Interviewer: The target is the molybdenum cofactor carrier, with this sequence: MAKASPLRLLLIVTGSTLRAEEMDRPLGYYLKQRIEGILSASADQAGSKLGHDLSDYQVRVIADFRWIHDEFLQSLPTISLGGPGVNALAHRWLEEVPISLAFNDRYFIQMDPDLNEPRVSIWGMDNPTTQIAVSIFLDRFLPPFLERCTLVPATSFDLDDEGEGEAETDPDEAEDD

The starting minibinder is: MLREFARRLRRRPPSAVVELERDAPDGRPRLVVAYRDEDGNDVTVRLRGSPDETLDEMLESLAKMLRQYFAARRR

Co-folded model of the target and the binder:
């Protein structure tokens, strides 16, 4: 019963094409590091309600095909990264996520303004514009997104990184602090 | 003269443009807001409502999105 503590997951989903593996997945790890840094900084502040309420969250980068085939993963807070041409989740969400922000018709952030299921899709026409969209998300939308994540109940996971274990996402990819 | 007047209007931040389409072919109401932010980006917000969503509900959703976007800039 007390063998494993419940924790919560925030998913970053990237495409599985060669281009997405080379361009979007590293940006996914960057986003993971930035979010984890914000959570850590908030936890260090005395009286920080957001940092305390999010202390059991971990961020995971996973492939789009894992998300698409797992209803449980589909119930978790999710950030999709990369355009619909390389990311099956982004393609699916073109019609399912009700609000889209387009910047100069070159990069996009889609999200549900009510955050009923905390879902965000972030992409641009190329890698540089996708990076700009990630920066805008971090600056403008991450705080309300994380606030919504405080309301998600903690669950026990028997899912390790089995589908992502070959990549060893944390040991080799998390070289910067 | 008219060109000089129009040039002065273009130097100011553009006004928001709001379009509402209630009778879209797919039966889903649509709301589009376009504006230029203070960094000079042309920002377009497109909302596609549920088939039974009222205008009030769509405007509430839009307001939540814009409050989130602009609240970060107030700091």
């Amino acid at each position: 019963m007390a063998k494993a503590s419940p924790l919560r997951l925030l998913l970053i989903v990237t495409g599985s094409t060669l281009r997405a593996e080379e361009m979007d997945r590293p940006l996914g790890y960057y986003l993971k590091q930035r979010i984890e840094g914000i959570l850590s900084a908030s936890a260090d502040q005395a009286g920080s309600k957001l940092g305390h309420d999010l202390s059991d969250y971990q961020v995971r980068v996973i492939a789009d095909f894992r998300w698409i085939h797992d209803e449980f993963l589909q119930s978790l807070p999710t950030i999709s990264l990369g355009g619909p041409g390389v990311n099956a989740l982004a393609h699916r969400w073109l019609e399912e996520v009700p609000i889209s922000l387009a910047f100069n018709d070159r990069y996009f952030i889609q999200m549900d303004p009510d955050l009923n299921e905390p879902r965000v899709s972030i992409w641009g026409m190329d890698n540089p514009t996708t990076q700009i969209a990630v920066s805008i998300f971090l600056d403008r939308f991450l705080p309300p997104f994380l606030e919504r994540c405080t309301l998600v109940p903690a669950t026990s996971f028997d899912l390790d990184d089995e589908g992502e274990g070959e990549a060893e996402t944390d040991p080799d990819e998390a070289e910067d602090d | 003269m008219l060109r000089e007047f129009a040039r002065r209007l273009r130097r100011r931040p553009p006004s928001a443009v709001v379009e509402l389409e209630r009778d879209a072919p797919d039966g889903r109401p649509r709301l589009v807001v376009a504006y230029r932010d203070e960094d000079g980006n042309d920002v377009t917000v497109r909302l596609r409502g549920s088939p039974d969503e009222t205008l009030d509900e769509m405007l509430e959703s839009l307001a939540k999105m814009l409050r989130q976007y602009f609240a970060a800039r107030r700091r």

All structures and binding outcomes here are computational estimates, and none has been measured.

What happens with Arg48Glu, Lys64Glu and Arg73Trp in the binder?

Designer: The variant underperforms in silico against the parent, meaning the best design so far, which is kept. In the parent, binder Arg48 and Lys64 form salt bridges with target Glu95 and Asp114, while Arg73 lies against target Arg140. Reversing the charges at 48 and 64 plausibly turns attraction into repulsion, but the variant has no reliable pose to confirm that.

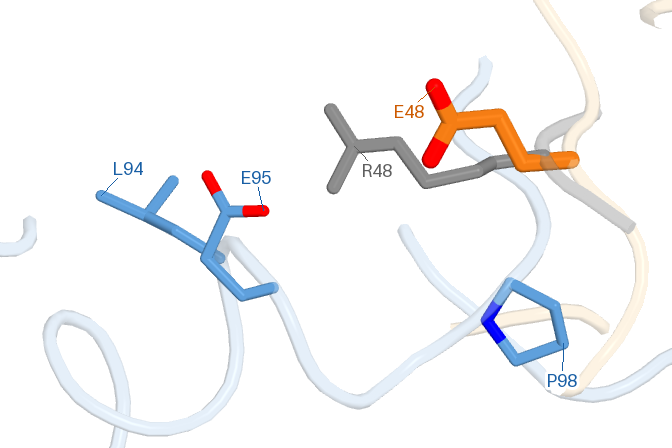
Arg48Glu overlaid on the parent's pose near target Leu94, Glu95 and Pro98, with the old side chain gray, the new one orange and target residues blue. Each close-up shows one of several predicted models, with close polar atoms joined by dashes; the text counts only contacts that most of the models share.

Interviewer: What about Arg28Pro, Arg48Asp and Ala72Phe?

Designer: That set is computed to be unfavorable. Binder Arg28, in a loop, only grazes target Glu95, and helical Ala72 rests on target Arg140. Aspartate at 48 may repel Glu95, and phenylalanine may crowd Arg140, though the variant's placement is too uncertain to tell.

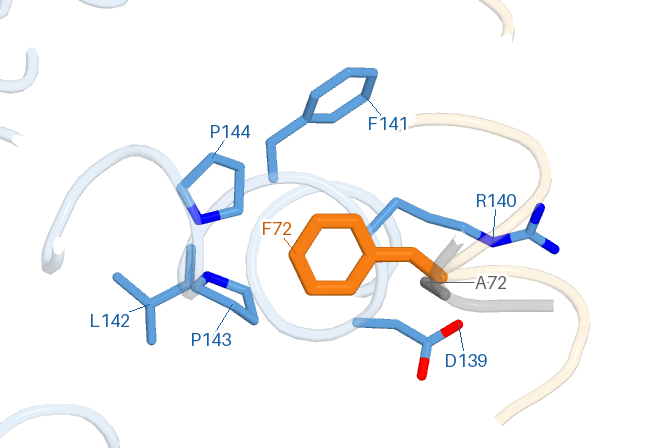
Ala72Phe overlaid on the parent's pose near target Asp139, Arg140 and Phe141.

Interviewer: And Asp39Phe, Asn41Ala and Arg46Tyr?

Designer: Predicted affinity decreases. The parent's loop residue Asp39 pairs with target Arg140, and on the binder's third strand Asn41 hydrogen-bonds to target Asn104 while Arg46 bonds backbone to backbone with target Ser100. Losing the polar side chains at 39 and 41 could explain the result, but no dependable pose emerges.

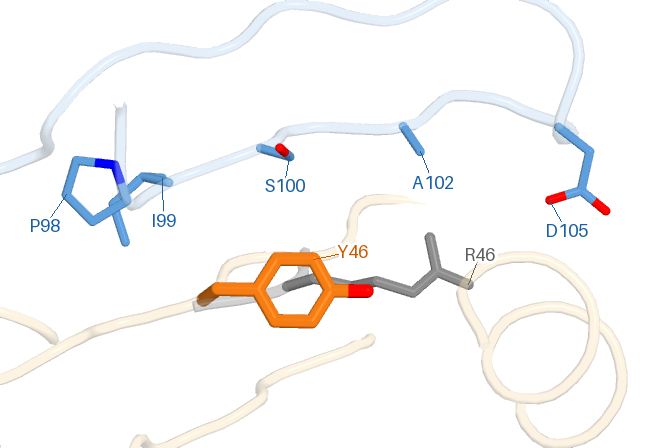
Arg46Tyr with target Ser100, Ala102 and Asp105.

Interviewer: How do Thr44Ile and Lys64Arg fare?

Designer: Together they are predicted to be damaging. Binder Thr44 pairs with target Ala102 through the backbone, which isoleucine could also do, and arginine keeps the positive charge facing target Asp114. The parent's contacts don't explain the loss, and the variant cannot be placed reliably.

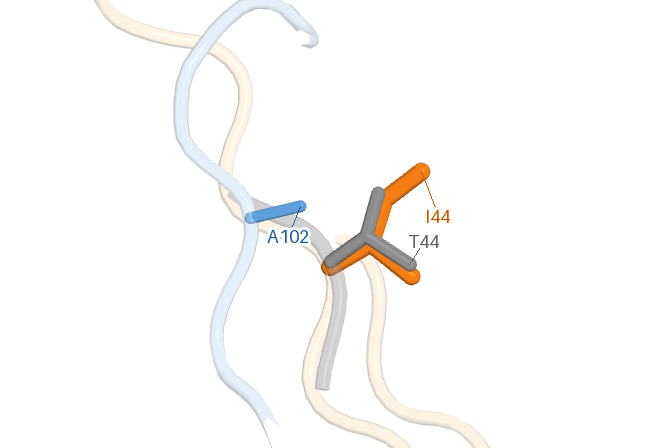
Thr44Ile beside target Ala102.

Interviewer: What do Val45Pro and Tyr69Phe do?

Designer: The pair underperforms in silico. In the parent, Val45 touches target Leu101, and Tyr69 lies against target Phe103, Arg140 and Phe141. Proline lacks a backbone NH and may distort the strand, while phenylalanine drops a hydroxyl. With an uncertain pose and both replacements at once, neither can be singled out.

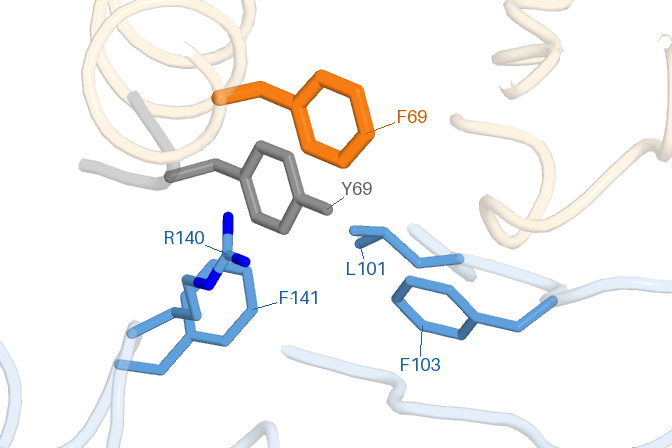
Tyr69Phe overlaid on the parent's pose among target Leu101, Phe103, Arg140 and Phe141.

Interviewer: What about Gln68Leu?

Designer: Predicted affinity increases greatly, and this variant becomes the parent. On the binder's second helix, glutamine touches target Phe141 and Pro144, whereas leucine touches Leu115 and Pro144. This nonpolar patch probably suits a hydrocarbon better than an amide, which is costly to take out of water. Binder Arg48 also gains a hydrogen bond to the backbone of target Glu95.

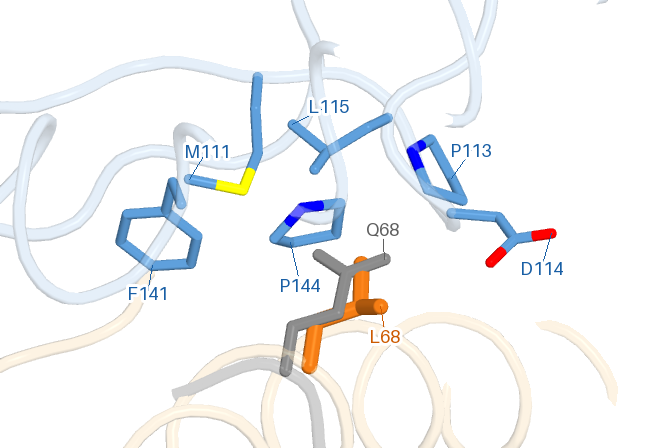
Gln68Leu with target Leu115, Phe141 and Pro144.

Interviewer: And Asp42Asn with Leu47Tyr?

Designer: The combination is predicted to be advantageous, and both are carried forward. On the binder's third strand, Asn42 keeps the same backbone bonds to target Asn104. Tyr47 reaches target Pro98 and Pro113 as well as Ile99, which leucine already touches. The ring's broader coverage is a plausible cause, though removing the charge at 42 may contribute. Binder Arg48 loses its added hydrogen bond.

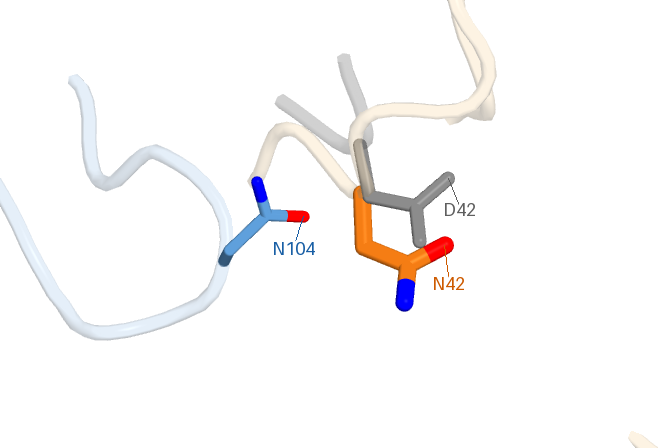
Asp42Asn beside target Asn104.

Interviewer: How about Lys64Leu and Arg73Gln?

Designer: They are computed to be unfavorable, so the parent stays. Binder Leu64 still touches target Asp114 but cannot form the salt bridge. Gln73 removes a like charge from beside target Arg140, yet also gives up that contact. Any relief from repulsion seems too small to offset the losses.

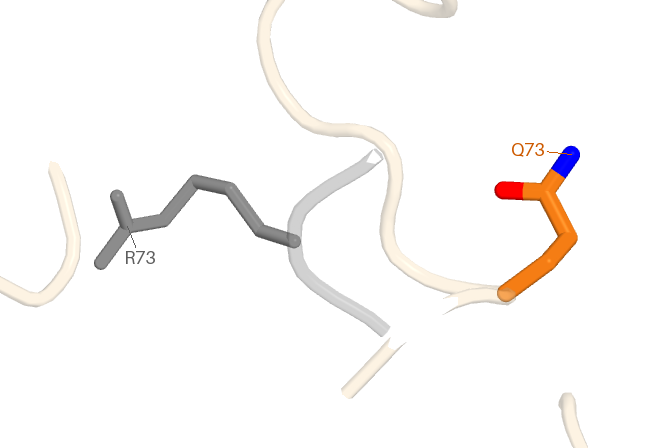
Arg73Gln with the parent overlaid on the new pose and no target residue near enough to draw.

Interviewer: What does Arg48Tyr do by itself?

Designer: Predicted affinity decreases sharply. Tyrosine keeps the backbone bond to target Pro98 but loses the salt bridge to target Glu95, and binder Tyr47 slips off Pro98. This single replacement shows that the side chain at 48 matters in the prediction, probably through its charge pairing and perhaps by steadying its neighbour.

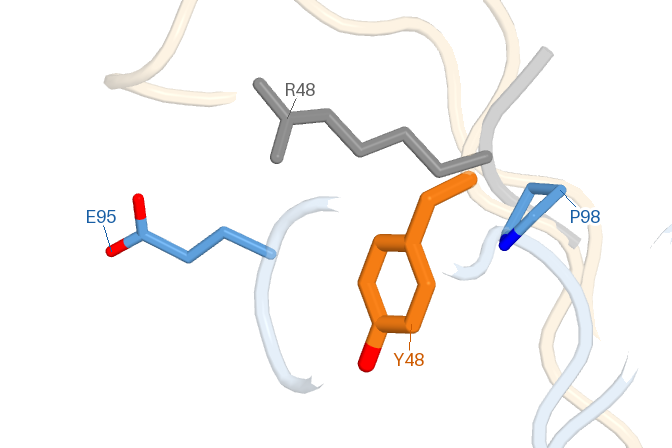
Arg48Tyr with target Glu95 and Pro98.

Interviewer: And Val45Ile?

Designer: It is predicted to be tolerated, with no clear change, so valine stays. Either side chain rests on target Leu101, and binder Arg48 regains its bond to the backbone of target Glu95. The extra carbon apparently fits without adding much.

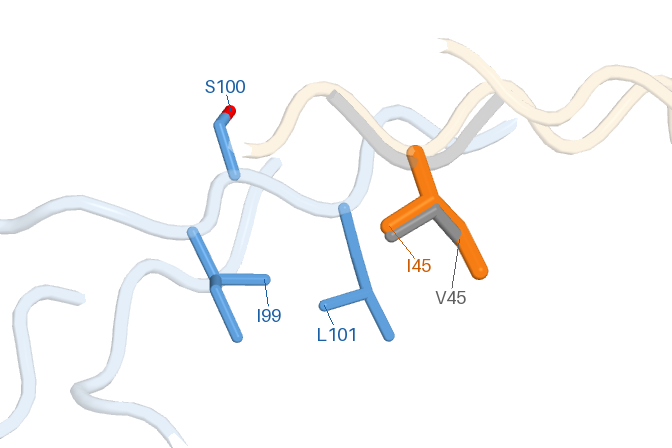
Val45Ile with target Ile99, Ser100 and Leu101.

Interviewer: What comes of Pro29Ile, Lys64Arg and Leu68Met?

Designer: This variant outperforms in silico and becomes the parent. Binder Met68 touches target Leu115, Phe141 and Pro144, where leucine in the outgoing parent touches only Pro144. Arg64 keeps the salt bridge to target Asp114, and loop position 29 has no lasting contact either way. Binder Asp37 and Glu38 gain salt bridges to target Arg140, while Ser61 and Met65 lose some packing. The longer, flexible methionine may fill the patch better, but its effect isn't isolated.

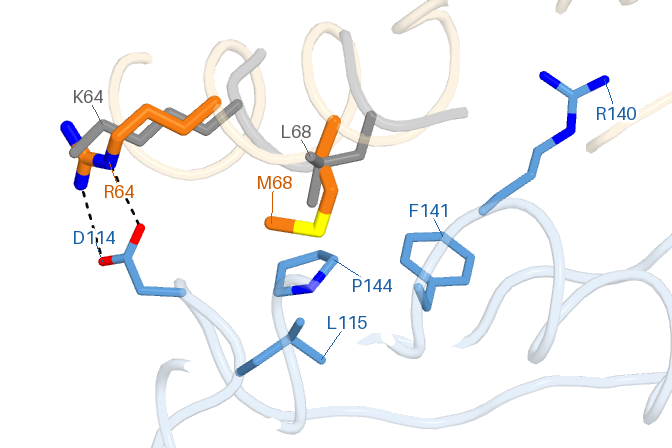
Leu68Met and Lys64Arg with target Asp114, Leu115, Phe141 and Pro144.

Interviewer: What about Val43Phe, Arg46Ala and Arg48Lys?

Designer: These are predicted to be damaging. Binder Phe43 still meets target Leu101 and Phe103, and Ala46 keeps the backbone bond to target Ser100. Lys48 retains the salt bridge with target Glu95 but not the hydrogen bond that the parent's arginine makes to its backbone. Binder Asp37, Glu38 and Asp39 also lose their bridges to target Arg140, so the cost may be spread across the interface.

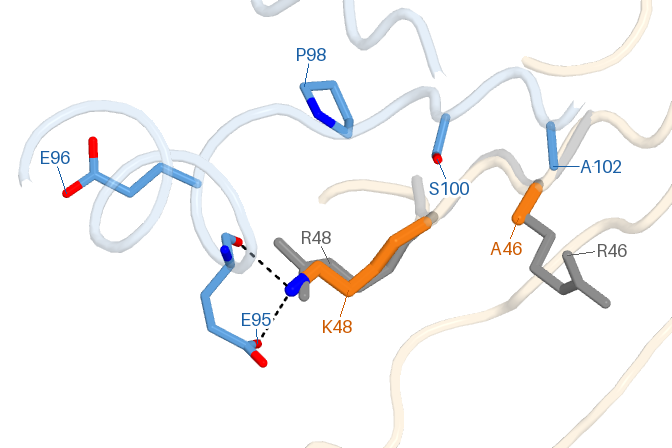
Arg48Lys and Arg46Ala with target Glu95, Pro98 and Ser100.

Interviewer: How does Phe5Met fare?

Designer: Predicted affinity is essentially unchanged, and the parent is kept. Position 5 lies on the binder's first helix, where neither side chain makes lasting contact with the target.

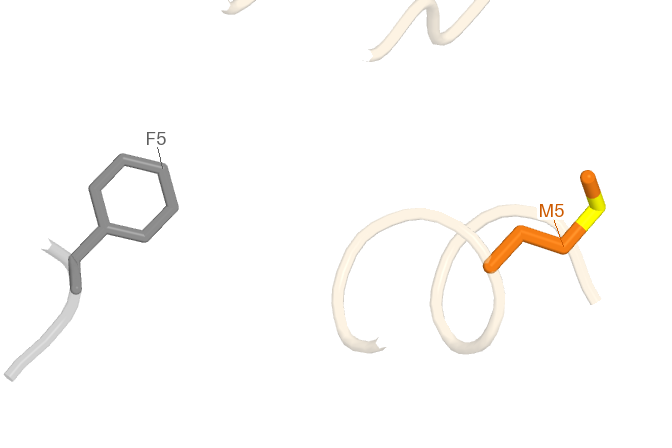
Phe5Met with the parent overlaid on the new pose and no target residue within drawing range.

Interviewer: And Arg48Lys with Ser61Tyr?

Designer: The pair is computed to be strongly unfavorable. On the binder's second helix, Tyr61 presses against target Pro113 and Asp114, which serine only brushes. However, Lys48 again lacks the bond to the backbone of target Glu95, binder Val43 and Tyr69 leave target Leu101, and Asp37 loses target Arg140. The bulky ring might shift the binder, though lysine could share the blame.

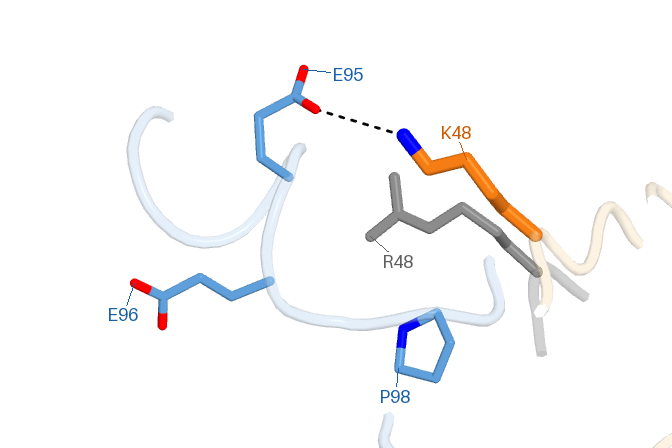
Arg48Lys with target Glu95, Glu96 and Pro98.

Interviewer: What do Leu2Arg and Gly40Arg do?

Designer: They are predicted to be tolerated, with no real gain, and aren't carried forward. Binder position 2, on the first helix, has no stable target contact, and position 40, on the third strand, only skims target Asn104 with either residue. Neither new charge appears to find a partner.

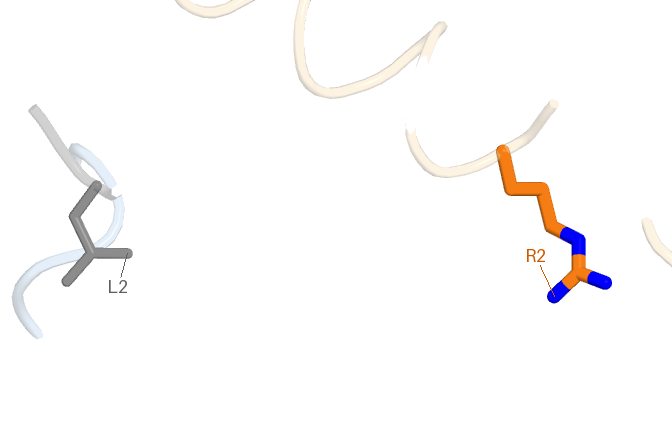
Leu2Arg with the parent overlaid on the new pose and no target residue close enough to show.

Interviewer: How about Pro13Ala, Asp56Ala and Arg73Glu?

Designer: The set is computed to be favorable and gives a new parent. Binder Arg73 has no lasting contact in the outgoing parent, whereas Glu73 lies against target Arg140 and forms a salt bridge. Binder Tyr69 loses its contact with target Leu101. Positions 13 and 56 don't engage the target before or after, so the new charge pair is the likeliest explanation, although the alanines could act through the fold.

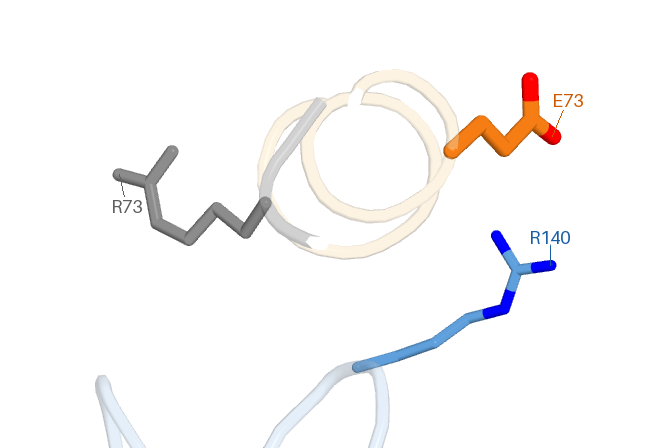
Arg73Glu beside target Arg140, with the parent overlaid on the new pose.

Interviewer: What happens with Glu38Ile, Gly40Glu and Glu53Ser?

Designer: Predicted affinity decreases steeply. None of these binder positions does more than graze the target, in parent or variant. Nearby, however, binder Asp39 loses its bridge to target Arg140, and Asn41 loses its hydrogen bonds to target Asn104 and Tyr107. The replacements may reshape the loop leading into the strand, and extra packing by binder Met65 doesn't compensate.

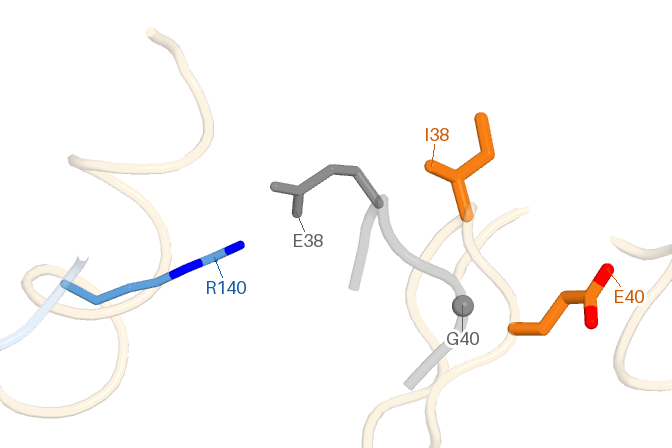
Gly40Glu and Glu38Ile with target Arg140.

Interviewer: And Val43Asn with Ala72His?

Designer: The variant underperforms in silico by a wide margin. Binder Val43 sits on target Leu101 and Phe103, and polar asparagine loses both. His72 only brushes target Asp139 and Arg140, whereas alanine sits snugly on Arg140. Despite some new contacts elsewhere, binder Tyr47 also leaves target Pro113, and Met68 leaves target Leu115. Lost nonpolar packing is a likely cause, but either replacement could contribute.

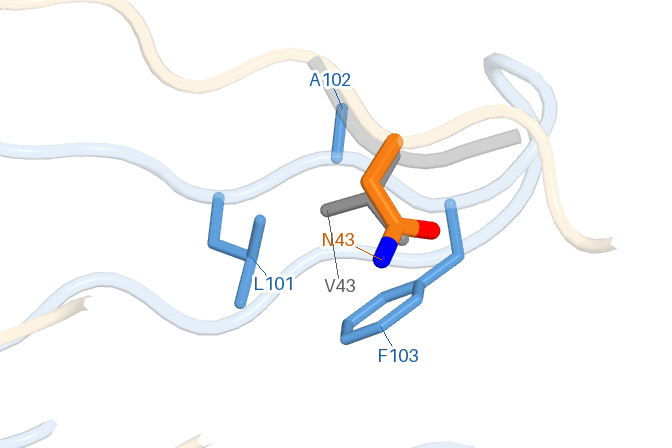
Val43Asn with target Leu101, Ala102 and Phe103.

Interviewer: Which design is best overall?

Designer: It is the one carrying Pro13Ala, Pro29Ile, Asp42Asn, Leu47Tyr, Asp56Ala, Lys64Arg, Gln68Met and Arg73Glu. It far outperforms the starting design in silico, and its interface is predicted with confidence.

Its sequence is: MLREFARRLRRRAPSAVVELERDAPDGRIRLVVAYRDEDGNNVTVRYRGSPDETLAEMLESLARMLRMYFAAERR

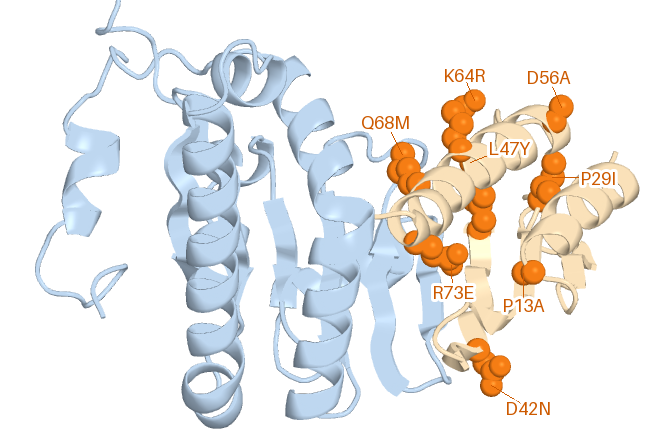
The whole final complex, with the target pale blue, the binder pale orange and side chains that differ from the start as orange spheres.

Interviewer: What does this target want from a binder?

Designer: The predictions favor a binder strand whose positions 42, 44, 46 and 48 pair through the backbone with target Asn104, Ala102, Ser100 and Pro98. Between them, they favor compact nonpolar side chains at 43 and 45, facing the patch formed by target Leu101 and Phe103, and tyrosine at 47 over target Pro98, Ile99 and Pro113.

On the binder's second helix, the clearest predicted gain comes from a nonpolar side chain at 68, leucine or methionine, near target Leu115 and Pro144. Binder Met65 and Tyr69 extend that surface over target Phe141, with a small alanine at 72.

Around this core, the predictions favor complementary charges: arginine at binder 48 for target Glu95, a positive residue at 64 for target Asp114, and acids at 39 and 73 for target Arg140. Binder Asn41 adds hydrogen bonds to target Asn104 and Tyr107.

They most clearly disfavor giving up binder Arg48. Variants with combined replacements also argue, less directly, against removing the positive charge at 64, putting proline in the pairing strand, making 43 polar, adding bulk at 61 or 72, or disturbing the loop around Asp39.